# Substitutions in a minibinder for an FkbM family methyltransferase

The target is an FkbM family methyltransferase from an unclassified Methylobacterium.

Target sequence: METQFLKVFKSILDVRESLDASIRDIKGVLNPGRDGHGDQVDFLIYAARRAALSNAQLLQDLWVLYELGQKRNGYFVELGACDGSTLSNTLLLEEVFGWQGAVAEPARIWHDKLRAKRTCFITDRCVYTEDGAKLPFNETPEAEFSTLDALSYADLHAGRRRSGVRYDVETVTLRSFLRAADAPRQIEYLSIDTEGSEYDILRDFDFAEYDIRLLTVEHNYTDRRNDICDLMQRNRYRRKFEAFSMFDDWYVKG

Starting binder sequence: MTKAEIKKAISETILQIIDTLELQYQDYKSGEDETPAGIARNAEWSKRLAELQARLEYLKSQL

A model of the two together, with the target as the first chain:
């Protein structure tokens, strides 16, 4: 009779062999010359070795750690935190690397799980363009797609949003949110996934008041992607890894 | 162990896994991962990773 230890060991061997083949493919196909390692290849190797530890949908948490040399005790900000764990860009940073931070999630369906899971600052306010407005919010049956009601029909998920539950949320600017969280001037990482309001949130933000080193901004292939890119470039950010960051753009100050 | 102690031990074990993975990565970056010495180091680190993964699974089962 095969023991549970032997079953687990055989499973580990199978995963290791597949990972080694993937690493050889990365080295052989993506870096075929004699020049050694490129930044993209180095990140893909870094991430492939750590992929099982990531919570993030596109390994954004691993990208942050890669860019910052696995820095401990940093500060994160996450807009669109959902339940605080599933597909979170910041949970690994908080739980394992000791980071502090602030998260915002206006969708009521997530609040109990988020507050139970995370120990950072949490707001139920909707980060948007002004303080203290009360705006209709569309909480969809698949709550990862929840957004302000006015934005519900602007992207690839519009069909899913027609059946959502609507209620008012109170808004806060990004600046006021950071001040309420007592955020430090230096913020290592800002994650923005608000399903349509990303440009509006960033447009009037003073990047000189808060020094944000890394951002990930979901564009979901909307027309706003170029507007966001232009805004970030004016504030001395450059995009990285656009060949594989998919529906996100990843920005480094510099 | 209390649940708080178990969660702390989980985080510490994950950090040990990450530290060991970092050693493998630094060999890759320096090109030493394909030398005979690098292959031997990777074998030792892979053994430690297996032990740490087993400890992680045990700790998770105690929650």
């Amino acid at each position: 009779m095969e023991t549970q230890f032997l079953k687990v060991f055989k499973s580990i061997l199978d995963v290791r062999e597949s990972l080694d083949a993937s690493i050889r493919d990365i080295k052989g196909v993506l870096n075929p010359g004699r020049d050694g390692h490129g930044d993209q290849v180095d990140f893909l190797i870094y991430a492939a070795r750590r992929a099982a530890l990531s919570n993030a949908q596109l390994l954004q948490d691993l990208w942050v750690l890669y860019e910052l040399g696995q820095k401990r005790n940093g500060y994160f900000v996450e807009l669109g935190a959902c339940d605080g764990s599933t597909l979170s860009n910041t949970l690994l940073l908080e739980e394992v690397f000791g980071w502090q931070g602030a998260v915002a999630e206006p969708a009521r369906i997530w609040h109990d799980k988020l507050r139970a899971k995370r120990t950072c600052f949490i707001t139920d306010r909707c980060v948007y363009t002004e303080d203290g407005a009360k705006l209709p919010f569309n909480e969809t049956p698949e709550a990862e797609f929840s957004t302000l009601d006015a934005l519900s029909y602007a992207d690839l998920h519009a069909g899913r949003r027609r059946s959502g539950v609507r209620y008012d949320v109170e808004t806060v600017t990004l600046r006021s949110f950071l001040r309420a969280a007592d955020a430090p001037r230096q913020i290592e990482y800002l994650s923005i996934d608000t399903e349509g309001s990303e440009y509006d949130i960033l447009r009037d933000f003073d990047f000189a008041e808060y020094d944000i080193r890394l951002l990930t901004v979901e564009h979901n292939y909307t027309d706003r992607r170029n507007d966001i890119c232009d805004l970030m470039q004016r504030n001395r950010y450059r995009r990285k890894f656009e060949a594989f960051s998919m529906f996100d753009d990843w920005y480094v100050k510099g | 162990m209390t649940k708080a102690e178990i969660k702390k031990a989980i985080s510490e074990t994950i950090l040990q896994i990450i530290d060991t993975l970092e050693l493998q990565y630094q060999d890759y970056k320096s090109g030493e991962d394909e030398t005979p010495a690098g292959i031997a180091r990777n074998a030792e680190w892979s053994k430690r990773l297996a032990e740490l993964q087993a400890r992680l699974e045990y700790l998770k089962s105690q929650l």

All structures and binding outcomes here are computed predictions, not laboratory measurements.

1. Q: Binder Tyr25, in the first helix, hydrogen-bonds to the backbone of target Asp42 and rests against target Ile45 and Tyr46. Would Tyr25Ile likely compromise the binder's hold?

A: Yes, the predicted hold weakens, and the starting design stays. The candidate cannot be placed reliably on the target. A short, branched side chain may be unable to cover the surface that the ring does.

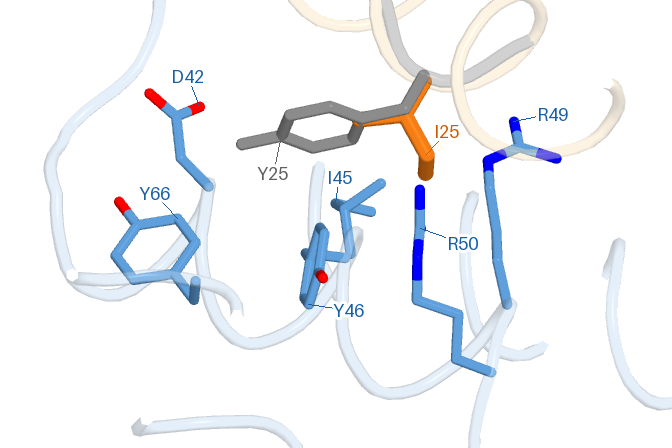
Tyr25Ile laid onto the earlier design's pose, with the old side chain gray, the new one orange and target residues, including Asp42, Ile45 and Tyr46, blue. The close-ups each come from a single predicted structure, whose polar contacts are dashed; the description keeps to bonds found in a majority of the models.

2. Q: Binder Ser11 hydrogen-bonds to the backbone of target Glu95. Should I expect Ser11Asn to leave binding intact, or change it?

A: Expect a change for the better, and Asn11 is carried forward. It only grazes target Glu95 and Val96, so the contacts do not explain the gain.

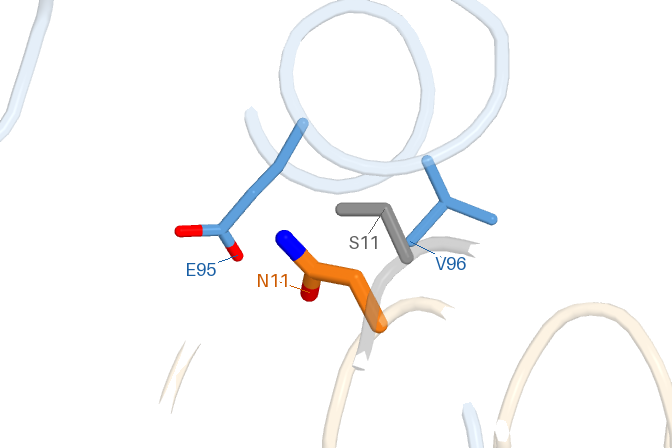
Ser11Asn beside target Glu95 and Val96.

3. Q: Binder Leu15 lies against target Val96. Is Leu15Lys better, worse or the same for binding, compared with the best design so far?

A: Far worse in the prediction, so Leu15 stays. No dependable bound arrangement emerges. A positive charge probably suits neither the nonpolar target Val96 nor the like charge of nearby target Arg72.

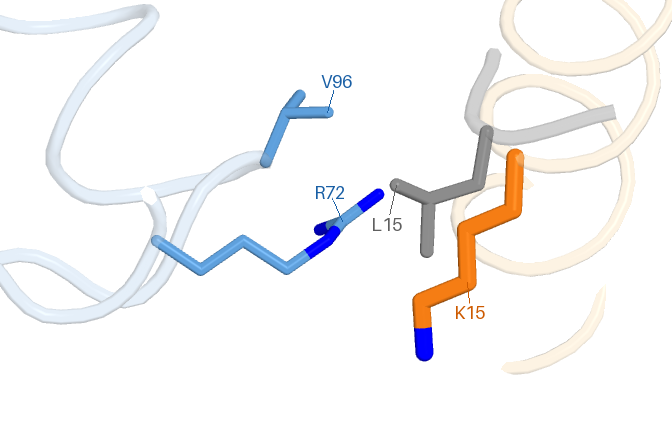
Leu15Lys with target Arg72 and Val96.

4. Q: Binder Gln24 hydrogen-bonds to target Arg49. Should Gln24Met be considered a gain-of-binding substitution?

A: No, predicted binding falls sharply, and Gln24 stays. The candidate's position on the target is uncertain. Methionine is similar in length but lacks an amide oxygen to accept a hydrogen bond from arginine, which may account for the loss.

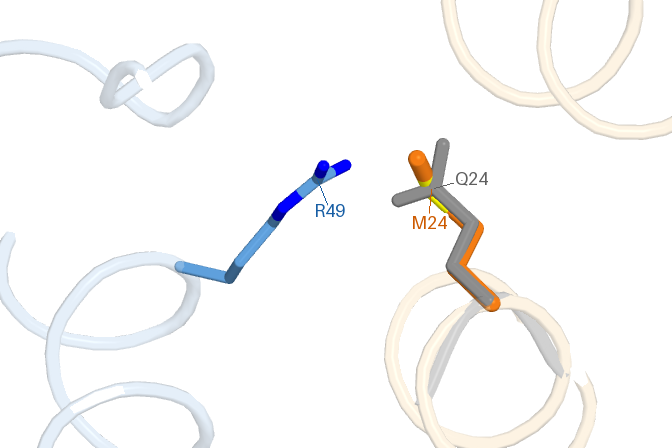
Gln24Met laid onto the earlier design's pose, near target Arg49.

5. Q: Binder Ile18 sits against target Leu53 and Phe97. Would Ile18Phe likely compromise the hold?

A: Unlikely; the predicted hold tightens greatly, and Phe18 is carried forward. The ring keeps both contacts and also reaches target Arg50, Leu62, Leu65, Gln70 and Leu92. It appears to fill a largely hydrophobic pocket that isoleucine only partly occupies. Elsewhere, binder Asn11 and Leu15 settle against target Val96 and Phe97, respectively, while binder Asp33 loses its salt bridge to target Lys27.

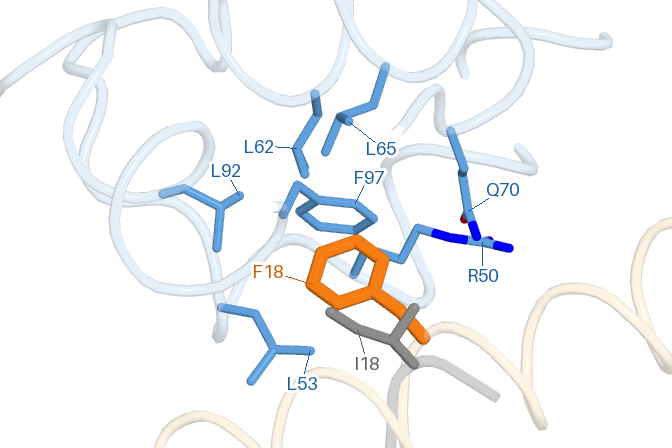
Ile18Phe among target Arg50, Leu53, Leu62, Leu65, Gln70, Leu92 and Phe97.

6. Q: Binder Tyr25 now touches target Tyr46 and still bonds to the backbone of target Asp42. Should I expect Tyr25Ser to leave binding intact, or change it?

A: Expect a change for the worse; Tyr25 stays. Serine only brushes target Arg34's more distant counterpart in the helix, Arg49. Binder Tyr28 loses target Asp42 and Ile45, while it and binder Asp33 pick up target Arg34. As with isoleucine, the missing ring is the likely cause.

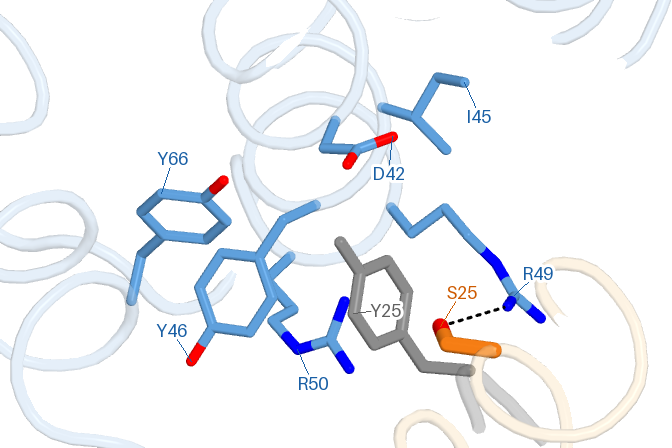
Tyr25Ser with target Asp42, Ile45, Tyr46 and Arg49.

7. Q: Binder Asp19 forms a salt bridge with target Arg72. Is Asp19Trp better, worse or the same for binding?

A: It is predicted to be far worse, and Asp19 stays. The modelled complex is unreliable. Tryptophan removes the negative charge and adds considerable bulk, and either could be responsible.

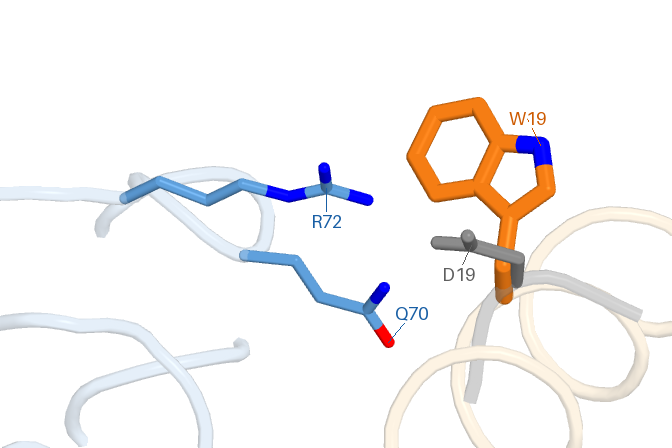
Asp19Trp laid onto the earlier design's pose, near target Gln70 and Arg72.

8. Q: Binder Glu22 makes a salt bridge with target Arg50 and touches target Gln70. Should Glu22Ile be considered a gain-of-binding substitution?

A: No, the computed loss is large, so Glu22 stays. The candidate finds no clear position on the target. Isoleucine presumably leaves the arginine without a counter-charge at the interface.

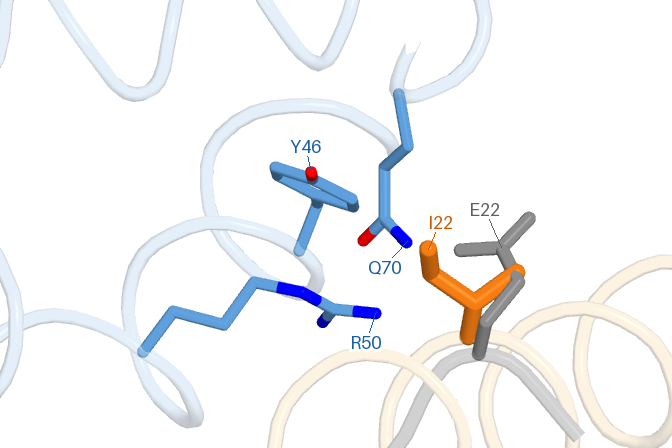
Glu22Ile laid onto the earlier design's pose, near target Tyr46, Arg50 and Gln70.

9. Q: Binder Leu21 rests on target Arg49 and Arg50. Would Leu21Tyr likely compromise the hold?

A: Unlikely; the predicted hold is about the same, and Leu21 stays. Tyrosine keeps both contacts and hydrogen-bonds to the backbone of target Arg49, while binder Asp33 regains target Lys27. Leucine may already supply the packing that matters here, leaving little for extra bonds to add.

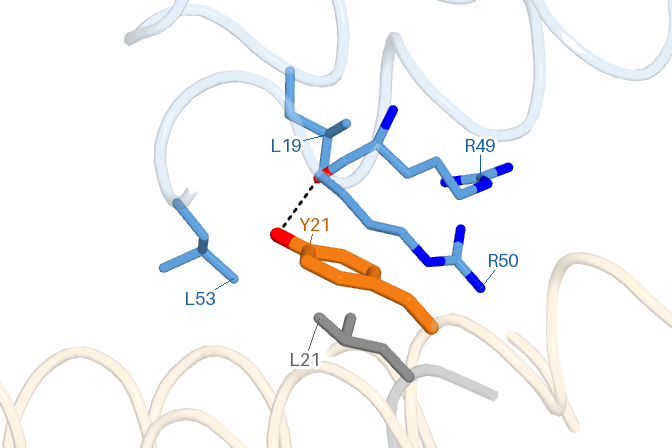
Leu21Tyr beside target Arg49, Arg50 and Leu53.

10. Q: Binder Phe18 occupies the pocket of target Arg50, Leu53, Leu62, Leu65, Gln70, Leu92 and Phe97. Should I expect Phe18His to leave binding intact, or change it?

A: Expect it to remain roughly intact; Phe18 stays. Histidine touches only target Arg50, Leu53 and Phe97, and binder Gln24 and Tyr25 lose their hydrogen bonds to the target. The contacts do not explain this tolerance, though a flat aromatic ring may be what the site prefers.

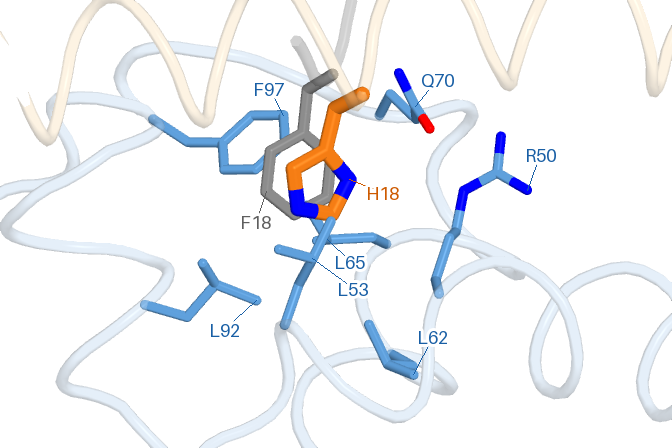
Phe18His with target Arg50, Leu53, Phe97 and their neighbors.

11. Q: Binder Tyr28 hydrogen-bonds to target Asp42 and leans on target Ile45. Is Tyr28Phe better, worse or the same for binding?

A: About the same in the prediction, so Tyr28 stays. Phenylalanine contacts target Lys27 and Ile45, and binder Asp33 forms a salt bridge with that lysine. The hydroxyl seems dispensable when the ring remains.

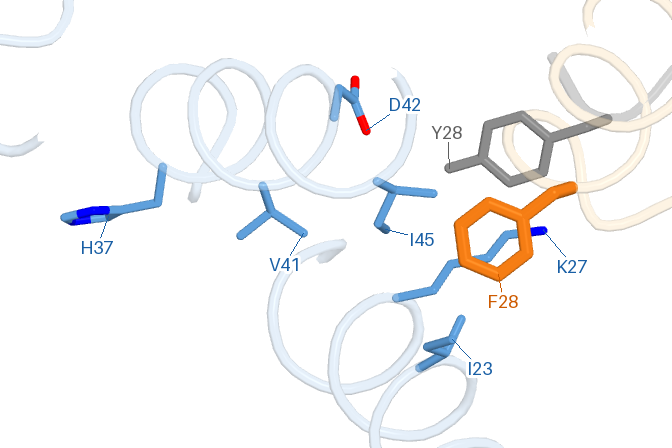
Tyr28Phe with target Lys27, His37, Asp42 and Ile45.

12. Q: Binder Phe18 touches target Arg50, Leu53 and Phe97 along with the rest of their pocket. Should Phe18Leu be considered a gain-of-binding substitution?

A: No, it loses predicted binding, and Phe18 stays. Leucine retains only target Arg50, Leu53 and Phe97. Histidine has the same partners without the penalty, so ring shape, more than hydrophobicity alone, may be what leucine and isoleucine lack.

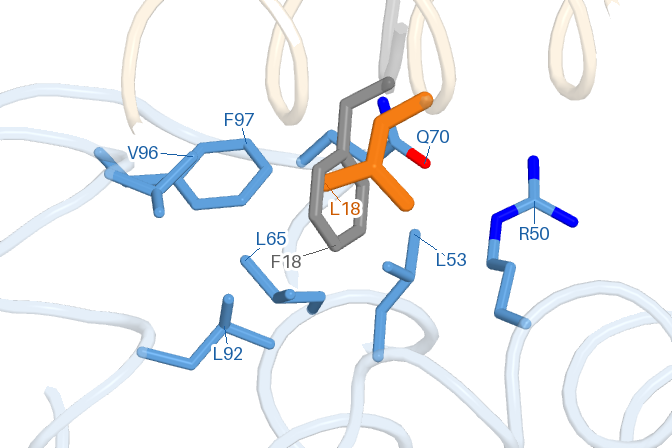
Phe18Leu among target Arg50, Leu53, Leu65, Leu92 and Phe97.

13. Q: Binder Tyr28 engages target Asp42 and Ile45. Would Tyr28Thr likely compromise the hold?

A: Yes, the modelled hold loosens, and Tyr28 stays. Threonine touches target Lys27 and Ile45, and its backbone hydrogen-bonds to that lysine. Binder Glu34 gains a salt bridge to target Arg24, while binder Glu22 loses touch with target Gln70. The new polar contacts apparently cannot replace a broad ring.

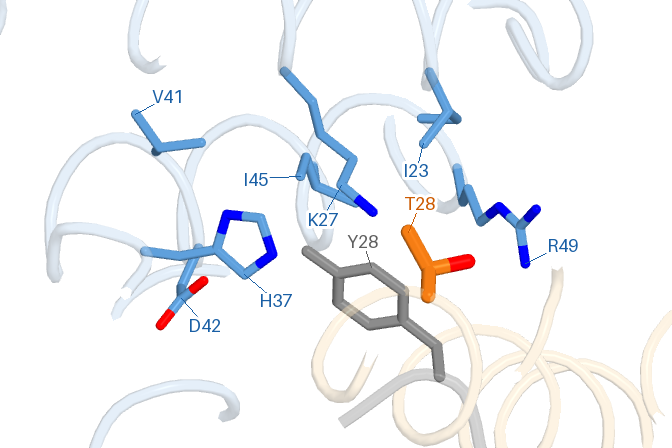
Tyr28Thr with target Lys27, Asp42 and Ile45.

14. Q: Binder Pro36, in the second helix, has no lasting contact with the target. Should I expect Pro36Glu to leave binding intact, or change it?

A: Expect it to remain essentially intact; Pro36 stays. Glutamate makes no consistent contact either, probably because the position lies outside the interface.

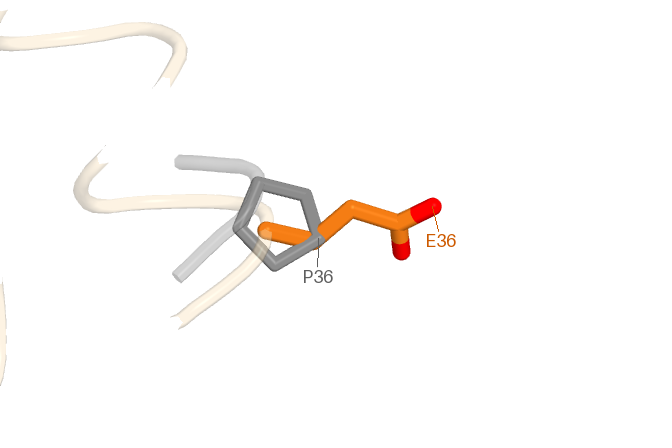
Pro36Glu, with no target residue close enough to be drawn.

15. Q: Binder Tyr28 bonds to target Asp42 and lies against target Ile45. Is Tyr28Gln better, worse or the same for binding?

A: It is predicted to be worse, so Tyr28 stays. Glutamine only skims target Ile45. Binder Tyr25 also loses target Asp42 and Tyr46, and binder Glu22 loses target Gln70. Together with the phenylalanine and threonine candidates, this suggests that a ring here helps seat this stretch of helix.

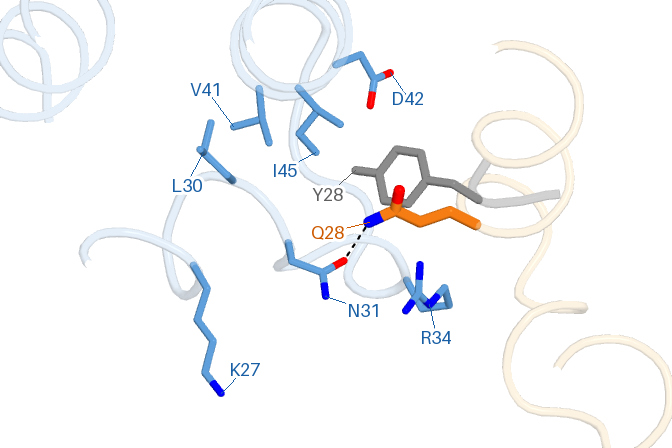
Tyr28Gln with target Lys27, Arg34, Asp42 and Ile45.

16. Q: Binder Leu15 now contacts target Arg72, Val96 and Phe97. Should Leu15Met be considered a gain-of-binding substitution?

A: No, the predicted effect is about neutral, and Leu15 stays. Methionine keeps the same partners. Set beside the lysine result, this suggests that the position needs a nonpolar side chain but allows some variation in shape.

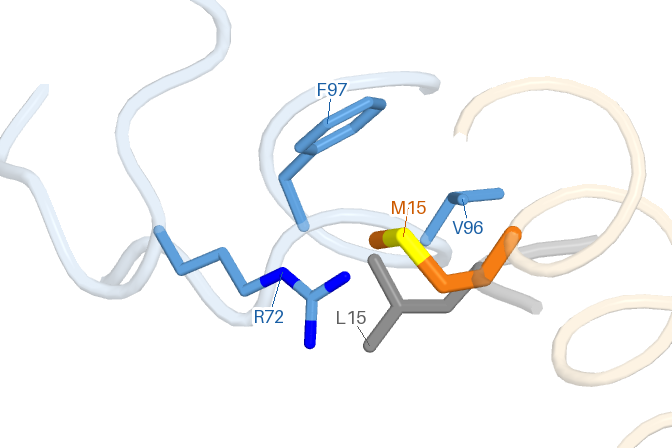
Leu15Met beside target Arg72, Val96 and Phe97.

17. Q: Binder Tyr25 hydrogen-bonds to the backbone of target Asp42 and rests on target Tyr46. Would Tyr25Phe likely compromise the hold?

A: Unlikely; the predicted hold tightens, and Phe25 is carried forward. The ring gives up the hydrogen bond and nestles against target Asp42, Tyr46 and Tyr66, while binder Lys29 loses contact with target Asp42. Since isoleucine and serine both fare worse than tyrosine, the ring seems to be what counts, and it may fit better without the hydroxyl.

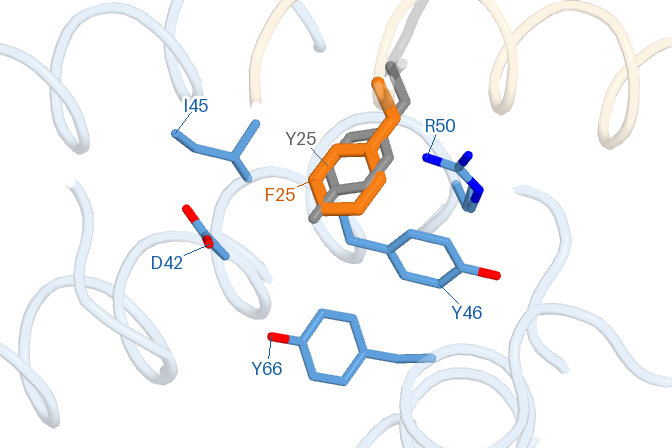
Tyr25Phe with target Asp42, Tyr46 and Tyr66.

The best design overall is Ser11Asn + Ile18Phe + Tyr25Phe. It is predicted to bind far better than the start, and its interface is modelled with confidence.

Final binder sequence: MTKAEIKKAINETILQIFDTLELQFQDYKSGEDETPAGIARNAEWSKRLAELQARLEYLKSQL

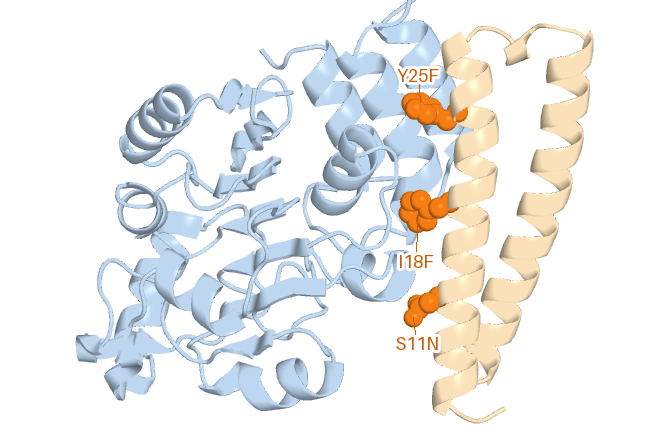
The whole final complex, with the target pale blue, the binder pale orange and the side chains from Ser11Asn + Ile18Phe + Tyr25Phe as orange spheres.

The predictions favor a binder whose first helix presents aromatic rings at positions 18, 25 and 28. Binder Phe18 fills the pocket around target Leu53 and Phe97, where histidine does about as well. Binder position 25 prefers phenylalanine against target Tyr46 and Tyr66, and position 28 accepts tyrosine or phenylalanine against target Ile45. Along the same helix, the predictions favor asparagine over serine at 11, leucine or methionine at 15, and leucine or tyrosine at 21.

They also favor polar partners for the target's arginines: binder Asp19 for target Arg72, binder Glu22 for target Arg50, and binder Gln24 for target Arg49. To preserve predicted binding, avoid hydrophobic replacements for those partners, lysine at binder position 15, and non-aromatic side chains at 18, 25 and 28.